# Building a Nanobody Interface on Phosphopentomutase

The target is phosphopentomutase from Apilactobacillus, an enzyme that moves phosphate between the 1 and 5 positions of pentose sugars. The sequence used may be one domain of it.

Target sequence: MANKRMIILDLASLGMGEAPDANRFFSIGADTLGHIASKDLNVANLKSLGLGNIRWDNEIDTIAQEVAPRGFYGKMVNVISQNDASAGFREMFDYTTSLRTISVMDLMAEQKFNVAIISSFANYLEKQDEIHSVQVPNDSKAFVELSGQMDIQDSGLIYCQLPELKQFAHHKDVDGYTQQLSHVDKLLGKLMDNLREDDILIVTSSYASDPSYQRDVTREYLPIMVYNPQNTAGKSLGIKRSAGVIANVIAAYFDLDNHHEAKPNVIKEIL

The binder is a nanobody, a single antibody domain that meets its target mainly through three loops, CDR1, CDR2 and CDR3. Residues are numbered sequentially along each chain, not by an antibody scheme.

Starting design: DVQLVESGGGLVQPGGSLRLSCAASESLSSIRAVAWYRQGPGEQRELVAVITSAEFSFYADSVKGRFTISRDNAKNMVYLLMSNLRPEDTAVYYCNRYGRGPWGQGTQVTVSS

Structure prediction before any mutation:
Amino acid sequence: MANKRMIILDLASLGMGEAPDANRFFSIGADTLGHIASKDLNVANLKSLGLGNIRWDNEIDTIAQEVAPRGFYGKMVNVISQNDASAGFREMFDYTTSLRTISVMDLMAEQKFNVAIISSFANYLEKQDEIHSVQVPNDSKAFVELSGQMDIQDSGLIYCQLPELKQFAHHKDVDGYTQQLSHVDKLLGKLMDNLREDDILIVTSSYASDPSYQRDVTREYLPIMVYNPQNTAGKSLGIKRSAGVIANVIAAYFDLDNHHEAKPNVIKEIL
Amino acid sequence: DVQLVESGGGLVQPGGSLRLSCAASESLSSIRAVAWYRQGPGEQRELVAVITSAEFSFYADSVKGRFTISRDNAKNMVYLLMSNLRPEDTAVYYCNRYGRGPWGQGTQVTVSS
Repeated sequence: MANKRMIILDLASLGMGEAPDANRFFSIGADTLGHIASKDLNVANLKSLGLGNIRWDNEIDTIAQEVAPRGFYGKMVNVISQNDASAGFREMFDYTTSLRTISVMDLMAEQKFNVAIISSFANYLEKQDEIHSVQVPNDSKAFVELSGQMDIQDSGLIYCQLPELKQFAHHKDVDGYTQQLSHVDKLLGKLMDNLREDDILIVTSSYASDPSYQRDVTREYLPIMVYNPQNTAGKSLGIKRSAGVIANVIAAYFDLDNHHEAKPNVIKEIL
Repeated sequence: DVQLVESGGGLVQPGGSLRLSCAASESLSSIRAVAWYRQGPGEQRELVAVITSAEFSFYADSVKGRFTISRDNAKNMVYLLMSNLRPEDTAVYYCNRYGRGPWGQGTQVTVSS
């Protein structure tokens, strides 16, 4: 109860292929994961969480399905009509109570839960003065700040958005993206090894940007992978009809709203 | 009251190596993240490298590829292995809890031909 902690690692730009509305966003043919999947992509830890299993009916040879994934895996769609990084962040964390729509992080801060955000998007939060925030110049520093925050914050939410993958995507550097994701995967493995038994880790992406595609931000399915050290018999979460499932699972995990059970979430599957 | 004591500095020629040591008065796991900083003559103190309890590390661009930070929790030590030293690496080096003061005496590193 007092020690519930959730860590969210936002890869920022990793798409899983065309969303159903890709045509409306000039994203036909976008497939970030498919276009970076070469023999040089080394993502053993993401694979162990089910990255390859997300595409069970359109498998990528270099990212093969795990027979017994350690995580719960699925994909999400955006509902919001804006297609940019800040819209993705907001859809992921906006939560609707009976009275208002508010960032779930602001709702947590109002209820005196600990919240930390490693991202430039802290400026979208109303409760900034009550929320620990920091910006970082690269992924190595992001993991240092995340690990350091885990050392001092025993409960609540720690959200970390990685800054480098999106830069490789923006500059259309497929090889750089592949190398950087492989580096992130190694850091992810170390992070997983240093979780408490009662931690929950969510690995996701707040938006997509295919480094091989003409447009910067692409309209693709977004990954969700959940690691619970106490429940490693992972399975499919299927397709979630909104990225807002992230805010809903946060609200359910921390018991933030009397009506959270009526909202689509994955809390029963991952616990 | 945790004390971090720097040692291992000295005079070295360009291209040489030194290993700095940071000895903790109590368990490194309770100290959490440790960083090396340096301050050259007339310069502001700058971050050189960080290592967390989980051994995530970060390096300033000026030292990346030449310096290696490590920790030995059993010995309560943090190390900074400095290789291919240059005159601009001349500074007083400090180890401390990441992002915190107060500062110790530091250890002087001088790189000169």

Every structure and every binding effect described here was computed, not measured.

The starting design sat on a largely helical surface of the target, with CDR2 making most of the contacts. Binder F56 packed against target F143, V144, S147, L187, K190 and L191, a patch of mostly nonpolar side chains. Around it, V50 and T52 packed on V144, T52 also hydrogen-bonded S147, and F58 packed on K141 and V144. S53 hydrogen-bonded D151, A54 packed on N194, and the backbone of E55 hydrogen-bonded K190. From CDR1, R32 packed on D151 and I152 and hydrogen-bonded the backbone of D151. From CDR3, Y98 hydrogen-bonded K141 and E145. Each variant below is compared with the baseline, meaning the best design so far.

1. The first variant was A33S+G99K. In CDR1, A33 only grazed target D151; in CDR3, G99 had no steady contact with the target. The variant is expected to enhance affinity, and both edits were carried forward. S33 now hydrogen-bonded D151, and K99 formed a salt bridge with E145. A likely reason is that a polar and a positively charged side chain were placed near acidic target residues, though the two contributions cannot be separated.

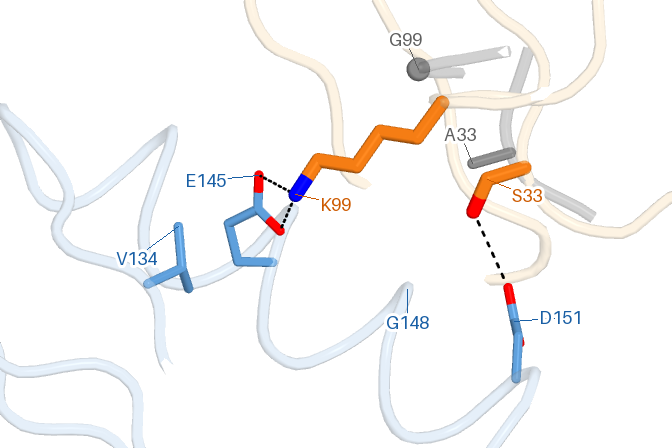
Close-up of A33S and G99K near target residues V134, E145, G148 and D151, with the old side chains gray, the new ones orange and the target's residues blue. Throughout, dashed lines are the polar contacts of just the one model drawn; the description keeps to bonds found in a majority of the models.

2. The next variant was A54R+R100G. A54, in CDR2, packed on target N194, while R100, in CDR3, made only slight contact with I152. Predicted affinity rose again: the pair is expected to enhance affinity, and it joined the baseline. R54 formed a salt bridge with D151, hydrogen-bonded both the side chain and the backbone of S147, and packed on M150 and N194. G100 made no steady contact, and F58 lost its packing on V144. The long, positively charged R54 probably helped by reaching an acidic residue, despite lying close to the like-charged R5 of the target. The share due to R100G is unknown.

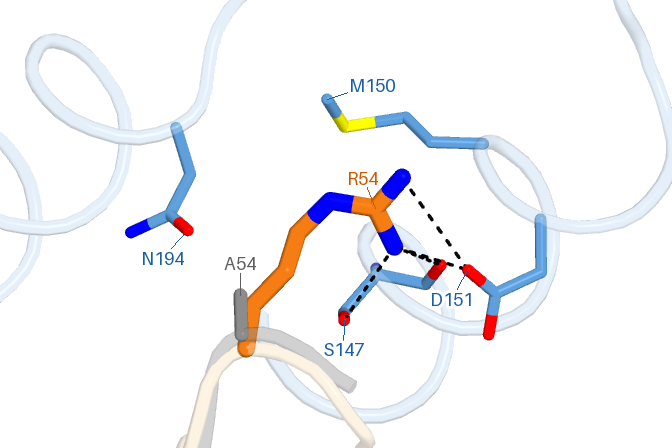
Close-up of A54R with target residues S147, M150, D151 and N194.

3. R32E+F56G changed CDR1 and CDR2 together. R32 packed on target D151, and F56 filled the patch formed by F143, V144, S147, L187, K190 and L191. This variant is expected to reduce affinity greatly, so the baseline stood. The model gave no reliable placement, and new contacts for E32 and G56 cannot be read. Glycine has no side chain with which to replace the phenylalanine's packing, and glutamate brings negative charge towards D151; either could have contributed.

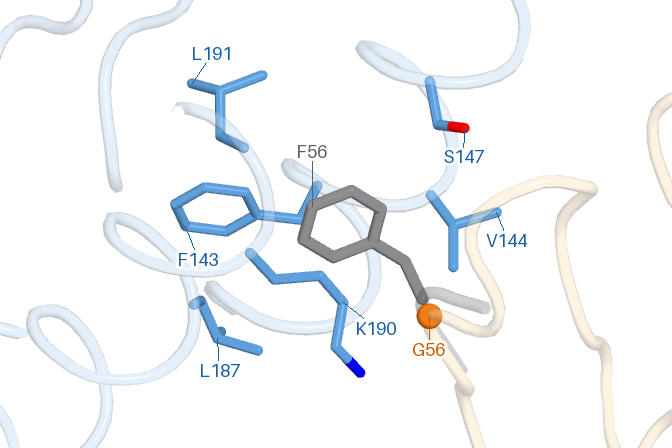
Close-up of F56G, laid onto the earlier design's pose, with target residues F143, V144, S147, L187, K190 and L191.

4. F58I+K99R paired a CDR2 edit with a CDR3 edit. By this stage F58 packed on target N138 and K141, and K99 held its salt bridge with E145. A large loss was predicted: the variant is expected to reduce affinity, and neither edit was kept. No dependable pose emerged to show what I58 or R99 would touch. Since arginine keeps lysine's positive charge, the loss of the aromatic ring at 58 may have mattered more, but the pair does not settle this.

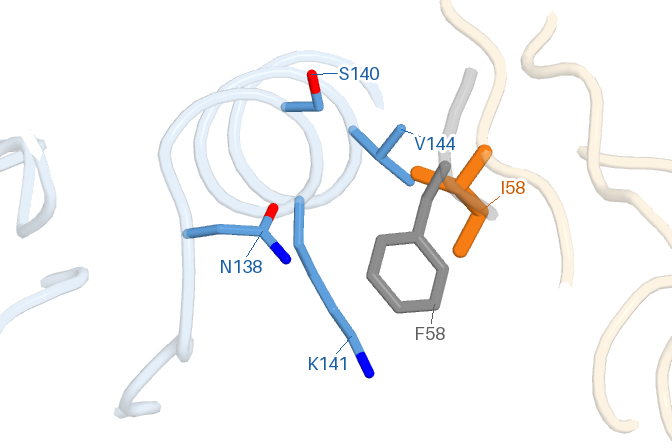
Close-up of F58I with target residues N138, S140, K141 and V144.

5. T52R+F56I altered two CDR2 neighbors. T52 packed on target V144 and S147 and hydrogen-bonded S147; F56 still packed across its six-residue patch. The variant is expected to reduce affinity by a wide margin, and the baseline was unchanged. Its binding pose was too uncertain to assign contacts to R52 or I56. Isoleucine is nonpolar but smaller than phenylalanine and not aromatic, while arginine puts bulk and charge where a small side chain had packed. The two effects remain entangled.

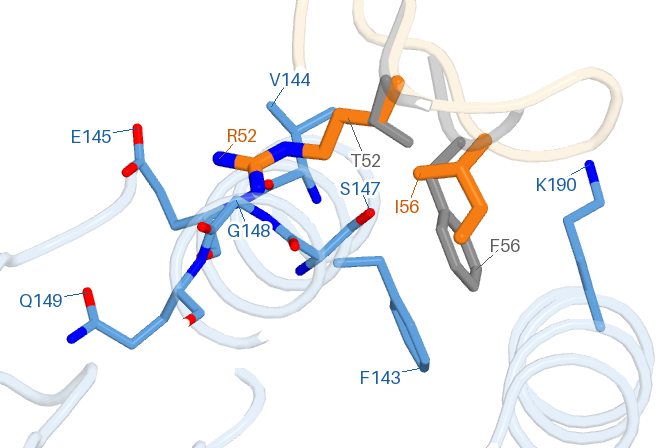
Close-up of F56I and T52R, laid onto the earlier design's pose, with target residues F143, V144, E145, S147, G148, Q149 and K190.

6. E55L+F58G also fell within CDR2. E55 hydrogen-bonded target K190 through its backbone, and F58 packed on N138 and K141. Here too affinity is expected to be much reduced, and the edits were dropped. This time a pose could be read, but it had shifted. L55 packed on K190 and N194, while G58 only brushed V144. R32 gained a salt bridge with D151 and a hydrogen bond to N194, and S33 hydrogen-bonded D151, a contact absent from the baseline at this stage. Meanwhile R54 lost its hydrogen bonds to S147 and its packing on M150. The gains evidently did not compensate in the prediction; losing the ring of F58 is one plausible cause.

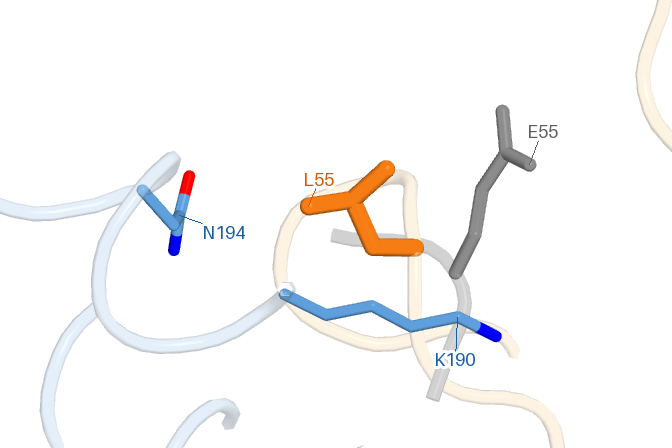
Close-up of E55L with target residues K190 and N194.

7. F56R+S57L replaced adjacent CDR2 residues. F56 packed on the same target patch as before, and S57 lightly touched S140 and V144. The baseline survived this comparison easily, as the variant is expected to reduce affinity strongly. No trustworthy contacts were available for R56 or L57. Arginine is charged and a poor match for a mostly nonpolar patch, which may explain part of the loss; the role of S57L is unresolved.

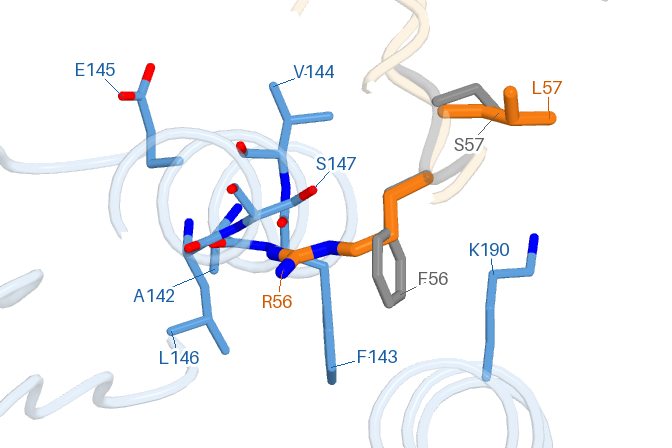
Close-up of F56R and S57L, laid onto the earlier design's pose, with target residues A142, F143, V144, E145, L146, S147 and K190.

8. R54P was a single edit in CDR2. R54 made the salt bridge with target D151, the hydrogen bonds to S147 and the packing on M150 and N194, with R5 nearby. The edit is expected to reduce affinity, and R54 was retained. P54 kept only the packing on N194. T52 lost its hydrogen bond to S147 and S53 its bond to D151, although R32 gained a salt bridge with D151 and Y98 packed on V144 and E145. Proline is uncharged and cannot replace arginine's salt bridge, a likely source of the loss.

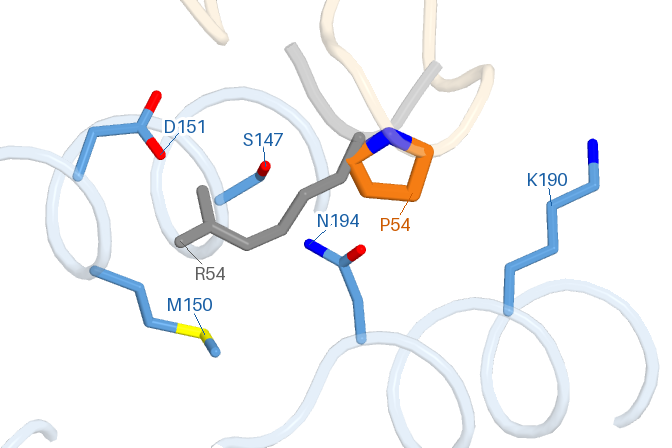
Close-up of R54P with target residues S147, M150, D151, K190 and N194.

9. R32E+R54G removed two arginines. R32 packed on target D151, and R54 had the polar and packing contacts just described. This variant, too, is expected to reduce affinity, and the baseline held. E32 packed on D151 and I152, whereas G54 made only faint contact with S147, K190 and N194. The pair gave up two positive charges near D151, which probably weakened the interface. The loss was smaller than with R32E+F56G, so R32E need not by itself cause the larger drop seen there.

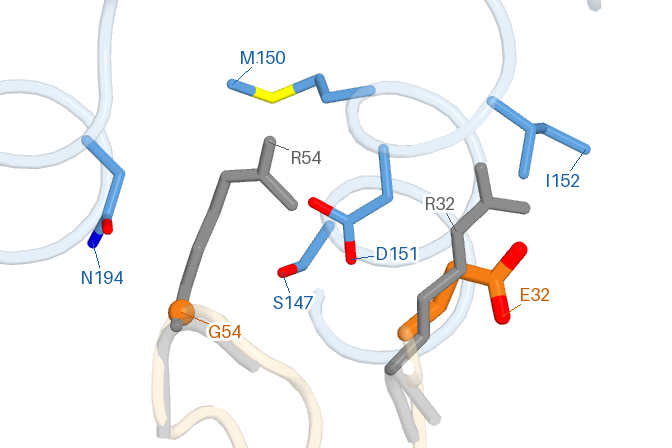
Close-up of R54G and R32E with target residues S147, M150, D151, I152 and N194.

10. R54E+F56W reversed a charge and enlarged an aromatic side chain. R54 bridged to target D151, and F56 occupied its usual patch. The predicted setback was large: the variant is expected to reduce affinity, and it was set aside. The modelled placement was unreliable, leaving the contacts of E54 and W56 unknown. Glutamate would probably repel D151 where arginine had attracted it, while tryptophan may be too bulky for the space F56 filled.

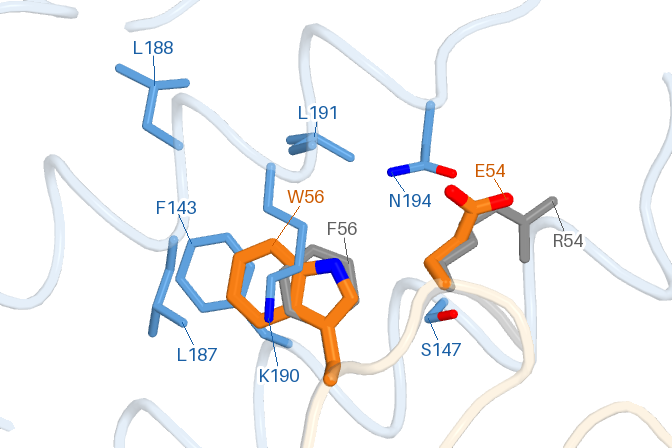
Close-up of F56W and R54E, laid onto the earlier design's pose, with target residues F143, S147, L187, L188, K190, L191 and N194.

11. F56W+Y98H tested the same tryptophan beside a CDR3 edit. F56 packed on its target patch; Y98 hydrogen-bonded K141 and E145 and packed on K141. Affinity is again expected to be reduced substantially, so the baseline remained. Neither W56 nor H98 could be placed with confidence. Both edits kept an aromatic ring, so aromaticity alone was evidently not enough, but this pair does not show which edit did more harm.

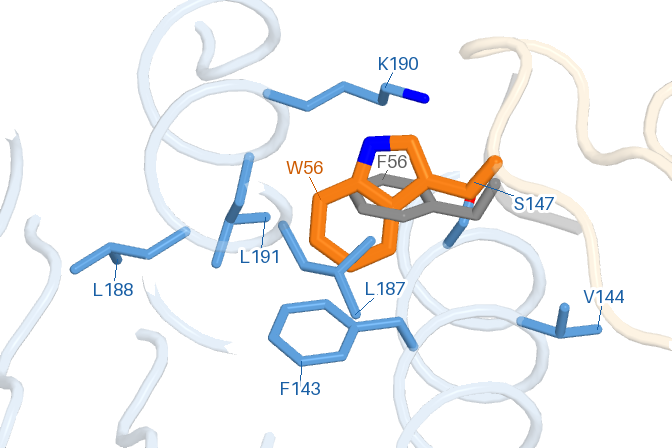
Close-up of F56W, laid onto the earlier design's pose, with target residues F143, V144, S147, L187, L188, K190 and L191.

12. Y98H was then tried alone, against the same Y98 contacts with target K141 and E145. It is expected to reduce affinity, though less severely than F56W+Y98H, and Y98 stayed. H98 only skimmed K141, V144 and E145. Histidine's smaller side chain probably could not maintain tyrosine's contacts. The comparison also suggests that F56W added harm of its own in the preceding variant.

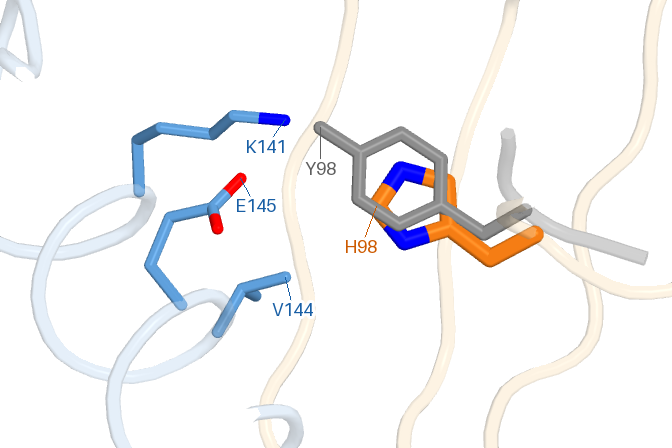
Close-up of Y98H with target residues K141, V144 and E145.

13. S57T added one methyl group in CDR2, at a residue that lightly touched target S140 and V144. The variant is expected to enhance affinity, and T57 entered the baseline. T57 had the same light contacts with S140 and V144, so the contacts do not explain the gain.

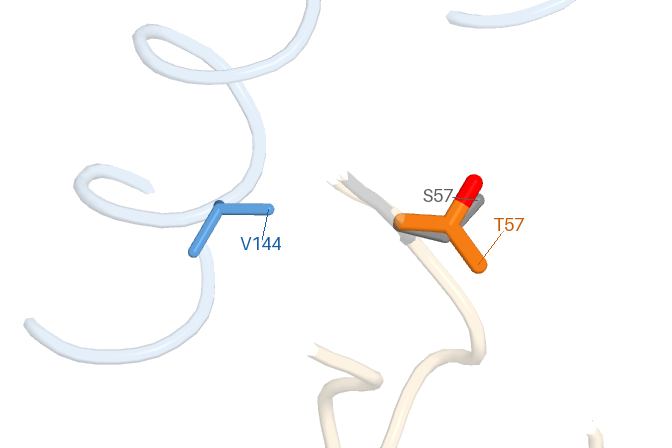
Close-up of S57T with target residue V144.

14. R54F+T57F introduced two phenylalanines into CDR2. R54 still held its salt bridge with target D151 and hydrogen bonds to S147; T57 lightly touched S140 and V144. The pair is expected to reduce affinity, and the baseline kept R54 and T57. F54 packed on S147, M150, L191 and N194, while F57 made slight contact with S140, V144 and K190. S33 gained a hydrogen bond to D151, and F58 and Y98 gained packing on V144 and E145 respectively, but Y98 lost its hydrogen bond to K141. Extra nonpolar packing probably did not repay the loss of arginine's charge and hydrogen bonds.

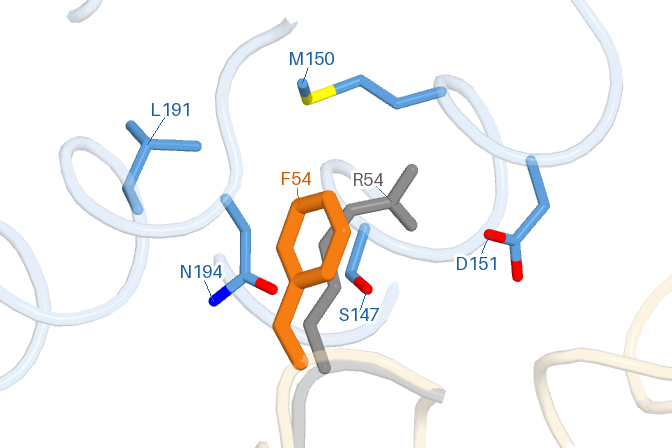
Close-up of R54F with target residues S147, M150, D151, L191 and N194.

15. R32Y+T52H changed CDR1 and CDR2. R32 packed on target D151; T52 packed on V144 and S147 and hydrogen-bonded S147. The variant is expected to reduce affinity markedly, and neither edit was adopted. Contacts for Y32 and H52 could not be established. Tyrosine lacks arginine's positive charge, and histidine is bulkier than threonine, so either edit may have been costly.

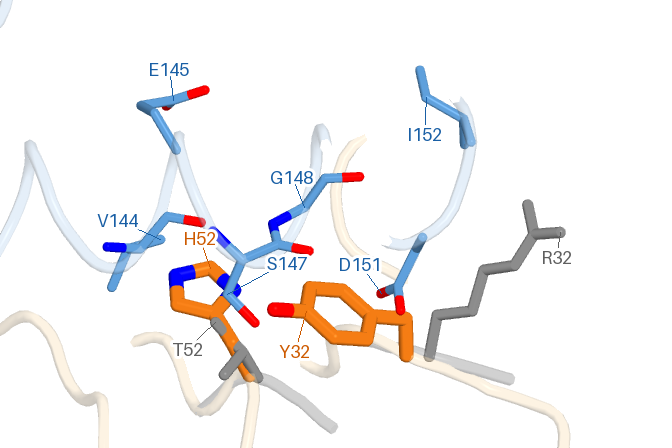
Close-up of T52H and R32Y, laid onto the earlier design's pose, with target residues V144, E145, S147, G148, D151 and I152.

The best design overall was therefore the baseline left by S57T. It carries A33S, A54R, S57T, G99K and R100G, and its predicted affinity is far better than that of the starting design.

Final design: DVQLVESGGGLVQPGGSLRLSCAASESLSSIRSVAWYRQGPGEQRELVAVITSREFTFYADSVKGRFTISRDNAKNMVYLLMSNLRPEDTAVYYCNRYKGGPWGQGTQVTVSS

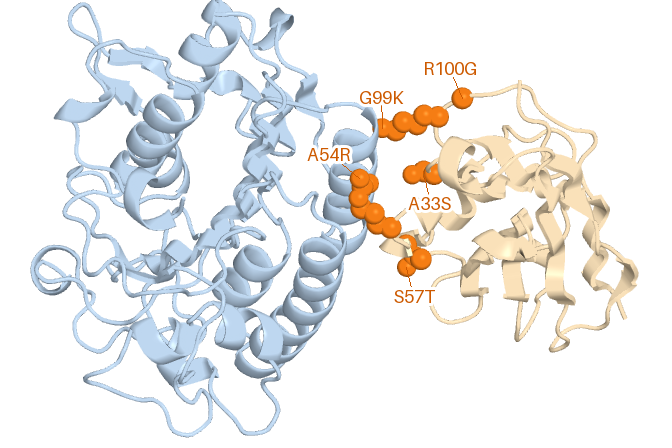
The whole final complex, with the target pale blue, the binder pale orange and the side chains that differ from the start shown as orange spheres.

What does this target want from a binder? The predictions favor a nonpolar, aromatic center with polar and positively charged side chains around it. Position 56 is the center. Phenylalanine suits its patch, and glycine, isoleucine, arginine and tryptophan all accompanied large predicted losses, though always beside another edit. An aromatic residue is also favored at 58, where isoleucine and glycine fared badly, again only in pairs.

Near D151, position 54 favors arginine. Proline alone was worse, and variants containing glycine, phenylalanine or glutamate there also lost. At 32, arginine remains the safer choice, although its replacements were never tested alone. Near E145, lysine at 99 supplies a matching charge, and tyrosine at 98 is favored over histidine by a direct comparison. At 52, small, polar threonine fits V144 and S147; arginine and histidine there appeared only in losing pairs. At 57, threonine is favored over serine for reasons the contacts do not reveal, and the larger leucine and phenylalanine gave no sign of helping.

The main things to avoid are emptying or overfilling the site of F56, giving up positive charge near D151, and trading R54's polar contacts for nonpolar packing alone.